Mutating a minibinder against Aeropyrum pernix peptidyl-tRNA hydrolase

An arginine stood out in this binding site on peptidyl-tRNA hydrolase from Aeropyrum pernix, offering a positive charge and a long aliphatic stem at the start of an alanine-rich helix. Every structure and binding effect described here was computed rather than measured.

Target sequence: MTGEGYKQAIVVRRDLGMGRGKAAAQAAHASCEAVFLILESGRPEWRRWLEMWRLQGQAKVVLRVESLAELQEVYSKAVEEGLPASFVRDAGKTQLEPGTPTAAAVGPAPSRLVDRITGGLKLF

Starting binder, 74 residues: QERIMTFDEGMKAFMKFLSKYGNFNLDDPADQDRAEEIAMNYDDDDDDDDDDQDKIFYGFVYFFDFIILKRYLQ

Predicted structure:
Amino acid sequence: MTGEGYKQAIVVRRDLGMGRGKAAAQAAHASCEAVFLILESGRPEWRRWLEMWRLQGQAKVVLRVESLAELQEVYSKAVEEGLPASFVRDAGKTQLEPGTPTAAAVGPAPSRLVDRITGGLKLF
Amino acid sequence: QERIMTFDEGMKAFMKFLSKYGNFNLDDPADQDRAEEIAMNYDDDDDDDDDDQDKIFYGFVYFFDFIILKRYLQ
Repeated sequence: MTGEGYKQAIVVRRDLGMGRGKAAAQAAHASCEAVFLILESGRPEWRRWLEMWRLQGQAKVVLRVESLAELQEVYSKAVEEGLPASFVRDAGKTQLEPGTPTAAAVGPAPSRLVDRITGGLKLF
Repeated sequence: QERIMTFDEGMKAFMKFLSKYGNFNLDDPADQDRAEEIAMNYDDDDDDDDDDQDKIFYGFVYFFDFIILKRYLQ
């Protein structure tokens, strides 16, 4: 119904010490990769979620974790729950070694489903 | 308790941030490139509370989202 909210949660590794500009770039890469996954998937439910999210203003929340293991756990849980999800690595755009995992996205999806994955994480 | 931002709020915050560096037309590819370099090299101060840092950060996220999407559609 029209009352259901949709959001995308983006999770960034704070332990890597990226400056805010570079962290935002990694978050955006994760965000876009999840959208591209939906567009390429052929899954009608995921496409409907993407459409609703776009109509509602593309709400994003950016959250943090403090390790690679925590980032992997977020991603793995999202996949297990059947949500669109992405996991991205730095391509050499930061001061990190190329290929370093930096961020993951969950959704866009109904907020209640995204919250089951990321609801305990702190804001970046 | 989560801060949630929308595209319109994010882009508004980004354009306010950019205004400190001059005038920008983000329909112009040269201005897009200038804006990207400024945002990518921004190194915030942990003690800087003069501006709304959360809104600026989300502004960067939405701006980079915009840039990535444009490159995808080329």

The binder's third helix lay along the target from that arginine, R20, past A24, A28 and C32 to F36, while a short binder strand paired with the backbone of target K60. Each round's mutations were made in the binder and compared with the best design so far.

1. Y to F at position 62 was predicted to be harmless. The tyrosine had hydrogen-bonded to the backbone of target Q58 and K60. Phenylalanine lost those bonds but still rested against K60, suggesting that the hydroxyl added little overall. The starting design stayed.

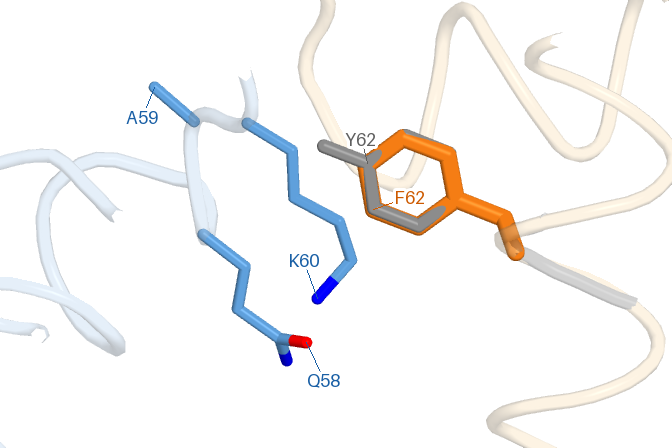
Y to F at position 62 near target Q58, A59 and K60, with the old side chain gray, the new one orange and the target blue. These views use one predicted model apiece and draw its polar contacts as dashes; the text goes by what most predictions agree on, which may be fewer bonds.

2. F to E at position 57 decreased predicted affinity and was dropped. The ring had nestled among target R20, A23, A24, V62 and F124. Glutamate reached only R20, where a new salt bridge apparently could not repay the lost hydrophobic contact.

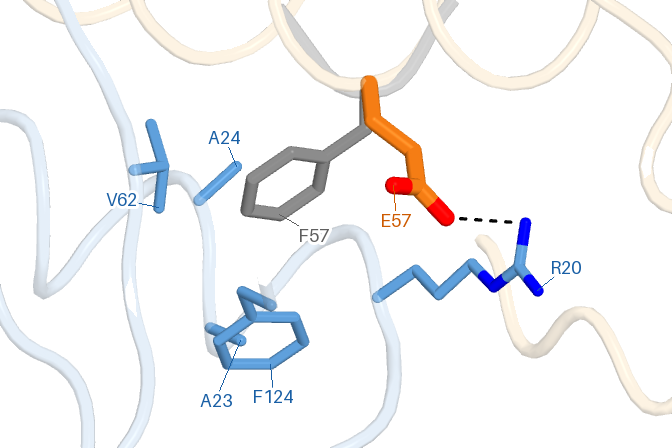
F to E at position 57 among target R20, A23, A24, V62 and F124.

3. R to V at position 3, D to Y at 54, F to W at 64 and Y to V at 72 gave a poorer predicted binder, which was discarded. W64 kept target A25 but lost A24, and binder M40 lost target K22 and A25. The bulkier ring may have fitted this helix badly, though no mutation was isolated.

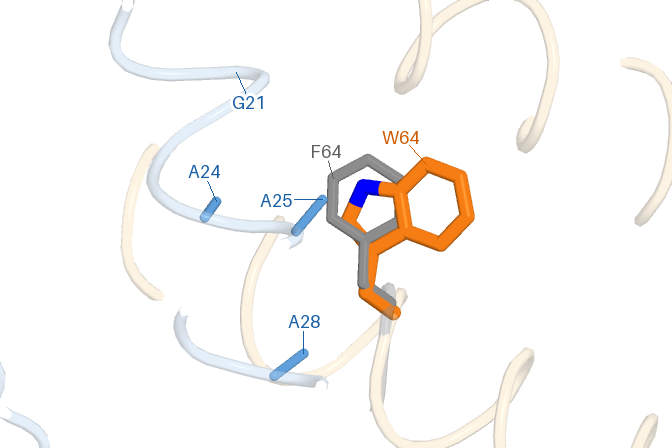
F to W at position 64 beside target G21, A24, A25 and A28.

4. V to I at position 61 was predicted to be tolerated. Isoleucine retained target A24, A27 and K60 and also reached A28. There seemed to be room for the extra carbon but little reward, so valine stayed.

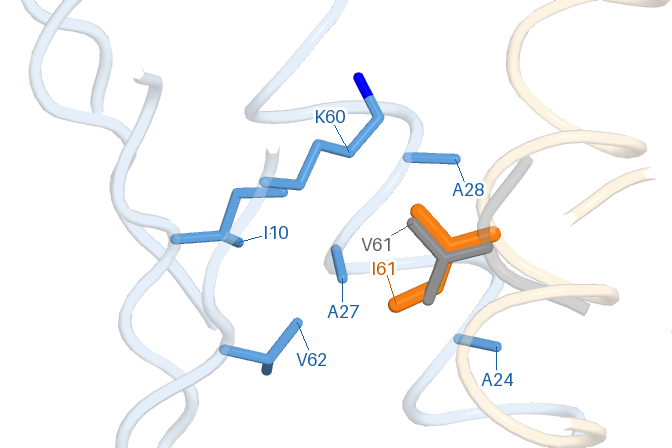
V to I at position 61 near target A24, A27, A28 and K60.

5. F to L at position 57 left predicted affinity about level and was not kept. Leucine lost target A23 but held R20, A24, V62 and F124. Set beside the glutamate result, this suggested that hydrophobicity mattered more here than aromaticity.

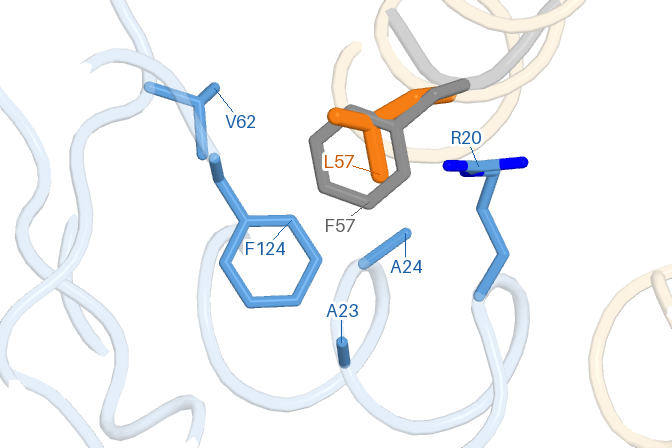
F to L at position 57 among target R20, A23, A24, V62 and F124.

6. F to I at position 60 increased predicted affinity, giving a new best design so far. Phenylalanine had touched target G21 and A24, whereas isoleucine touched only A24. Binder D54 also gained a salt bridge to target R20, so the smaller side chain may have let its neighbors settle more favorably.

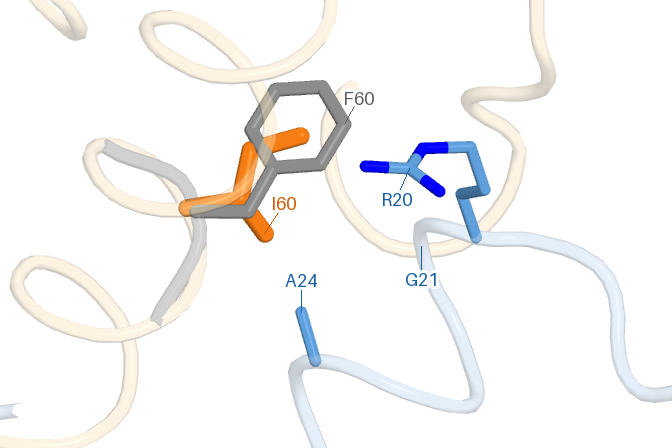
F to I at position 60 beside target R20, G21 and A24.

7. Q to V at position 1, D to Y at 44, D to E at 65 and Y to F at 72 were together predicted to be harmful, and were dropped. Target R20 lost its salt bridges with binder positions 44 and 54, and F72 could not hydrogen-bond to target E40. E65 added contacts with target A28 and S31, but its own effect could not be separated.

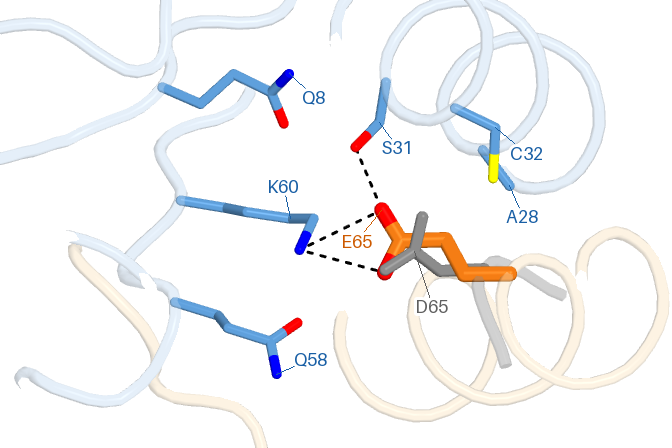
D to E at position 65 near target A28, S31, C32 and K60.

8. With S to G at position 19, F to L at 57, V to I at 61 and D to E at 65, predicted affinity decreased, and the set was rejected. L57 and I61 had each been tolerated earlier, but L57 now touched only target R20 and F124. E65 pressed a charge against target A28 and C32, while glycine, away from the interface, may have loosened the binder's first helix.

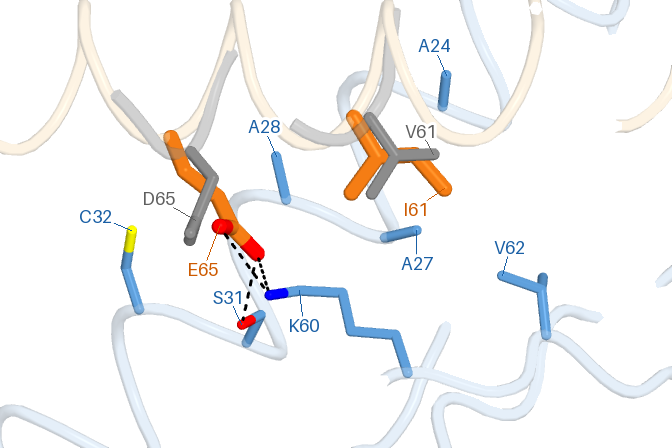
D to E at position 65 and V to I at 61, near target A24, A28, C32 and K60.

9. D to S at position 65 was predicted to be slightly helpful and was carried forward. Aspartate had lain against target C32 and formed a salt bridge with K60, while serine only grazed them. Stripping water from a carboxylate here plausibly cost more than the bridge returned.

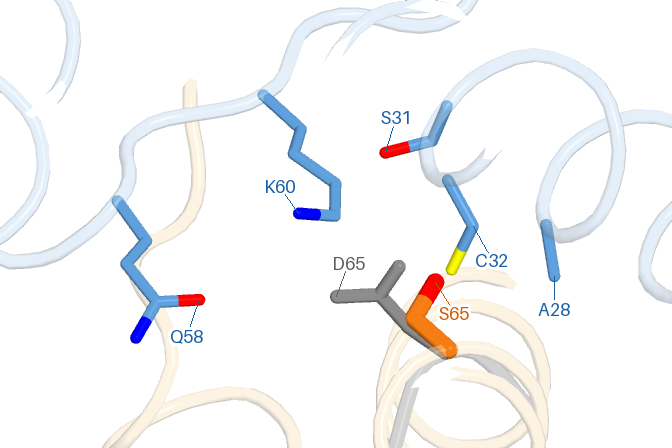
D to S at position 65 near target A28, S31, C32 and K60.

10. Y to F at position 42, D to G at 44, Y to F at 62 and Y to K at 72 made little difference to predicted affinity and were not adopted. F42 preserved the contact with target R20 and the backbone hydrogen bond to G21. G44 gave up a salt bridge to target R20 and K72 a bond to target E40, perhaps offset by new hydrogen bonds from binder D43 and Q53 to R20.

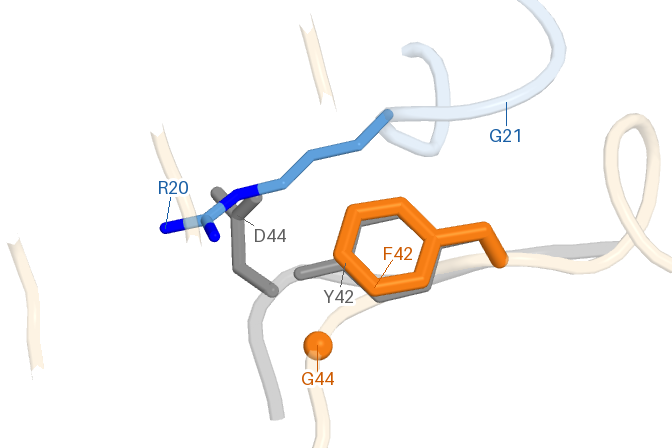
Y to F at position 42 and D to G at 44, beside target R20 and G21.

11. A to S at position 39, Y to F at 42, D to M at 48 and Y to F at 62 produced a slightly better predicted binder, which became the best design so far. S39 only brushed target G21, M48 made no lasting contact, and the rings stayed on target R20 and K60. Binder D43 gained contact with target G19 and a hydrogen bond to the R20 backbone. The loop may have sat better, but no single mutation could be credited.

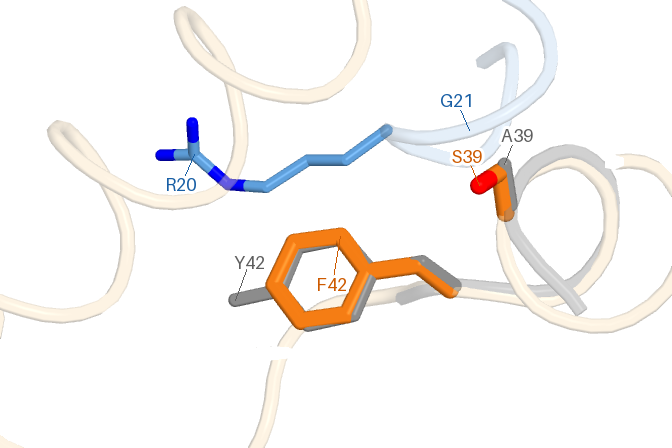
Y to F at position 42 and A to S at 39, beside target R20 and G21.

12. D to E at position 52 was predicted to be neutral and was not retained. Neither acid made steady contact with the target, and the charge was unchanged.

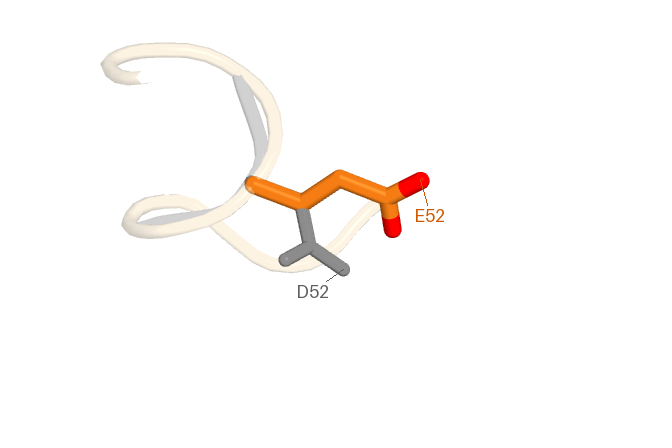
D to E at position 52, with no target residue close enough to draw.

13. Q to I at position 1 scarcely moved predicted affinity, so glutamine stayed. Both side chains merely skimmed target L123, probably too loosely for added hydrophobicity to count.

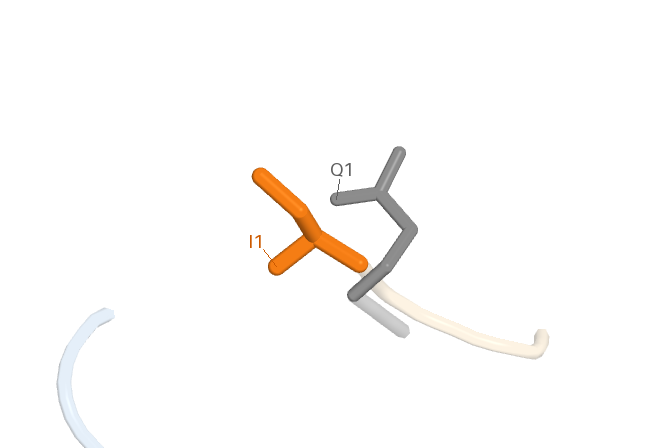
Q to I at position 1, with no target residue within drawing range.

14. M to I at position 5, S to F at 39, F to Y at 62 and F to L at 64 were predicted to be tolerated as a group, but were not kept. Position 5 lost its backbone pairing with target K60, while Y62 restored a hydrogen bond to that residue. L64 held target A25 and traded A24 for A28, so gains and losses may have cancelled.

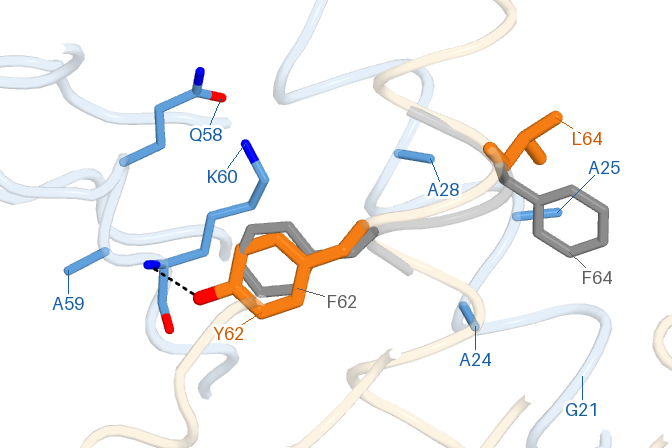
F to L at position 64 and F to Y at 62, near target A24, A25, A28 and K60.

15. V to I at position 61, in this newer background, was again predicted to be harmless. Isoleucine added target A28 and K60 to valine's A24 and A27. The wider contact brought no clear predicted gain, and valine remained.

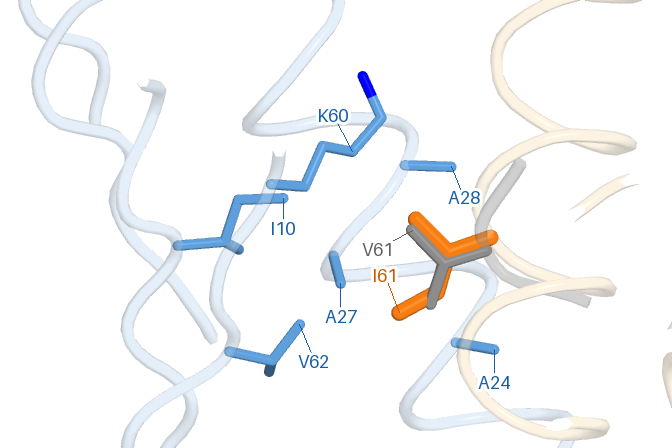
V to I at position 61 near target A24, A27, A28 and K60.

16. F to M at position 57 gave a comparable predicted binder and was not adopted. Methionine kept target V62 and F124 while losing R20, A23 and A24. Covering that hydrophobic pair may have been the position's main job, although binder Q53 also picked up contacts with target R20.

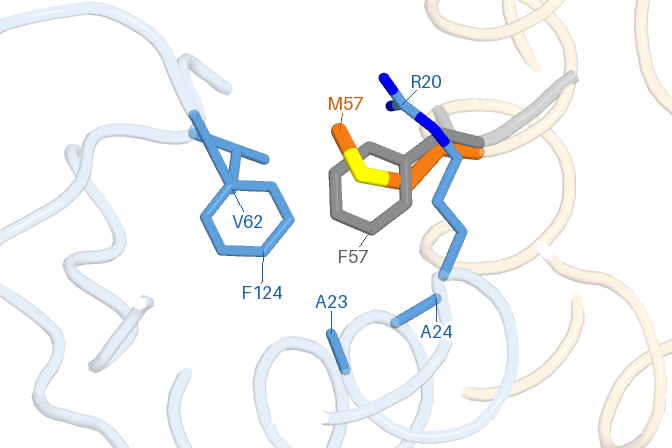
F to M at position 57 among target R20, A23, A24, V62 and F124.

17. E to Q at position 9, S to A at 39, F to Y at 42 and S to E at 65 decreased predicted affinity sharply and were discarded. Contacts at the first three positions were unchanged. E65 lay against target A28 and C32, hydrogen-bonded to S31 and formed a salt bridge with K60. A partly buried acid was the likeliest culprit, though it was not tested alone.

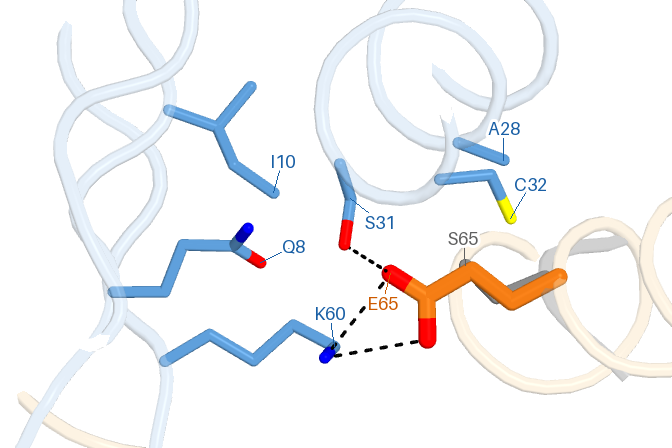
S to E at position 65 near target A28, S31, C32 and K60.

18. S to A at position 39, Q to D at 53, F to Y at 62 and S to D at 65 were jointly predicted to be damaging, and were dropped. D53 hardly reached target R20, Y62 regained its bonds to the target backbone, and D65 recovered the salt bridge to target K60. The result fitted a penalty for acid at position 65 without proving it.

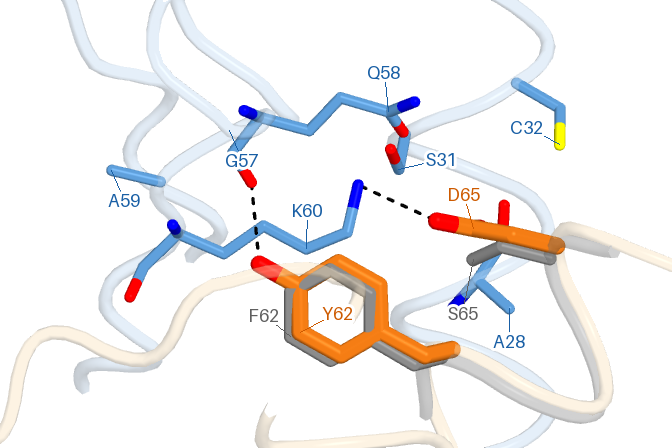
F to Y at position 62 and S to D at 65, near target S31, C32, Q58 and K60.

The overall best design came from round 11 and was a far better predicted binder than the start. It carried I60 from round 6, S65 from round 9, and S39, F42, M48 and F62 from round 11.

Final sequence: QERIMTFDEGMKAFMKFLSKYGNFNLDDPADQDRAEEISMNFDDDDDMDDDDQDKIFYGIVFFFSFIILKRYLQ

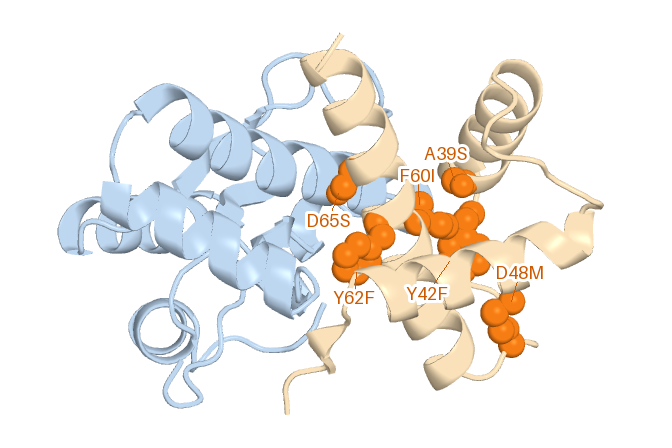
The final complex, with the target pale blue, the binder pale orange and side chains that differ from the start as orange spheres.

The predictions favored a hydrophobic helix face against the target's alanine-rich surface. Binder position 57 called for a nonpolar side chain reaching target V62 and F124, with F, L or M all serving. Position 60 preferred I to F, position 61 accepted V or I, and position 62 accepted F or Y. Binder Y58, F64, I68 and Y72 completed that face, M5 and F7 paired with the target backbone, and F42, D43, D44 and D54 surrounded target R20, though none of these was tested alone.

The predictions argued against acids at binder positions 57 and 65. Small, neutral serine was slightly preferred to aspartate at 65, and every combination that introduced D or E there fared worse, even with a salt bridge to target K60.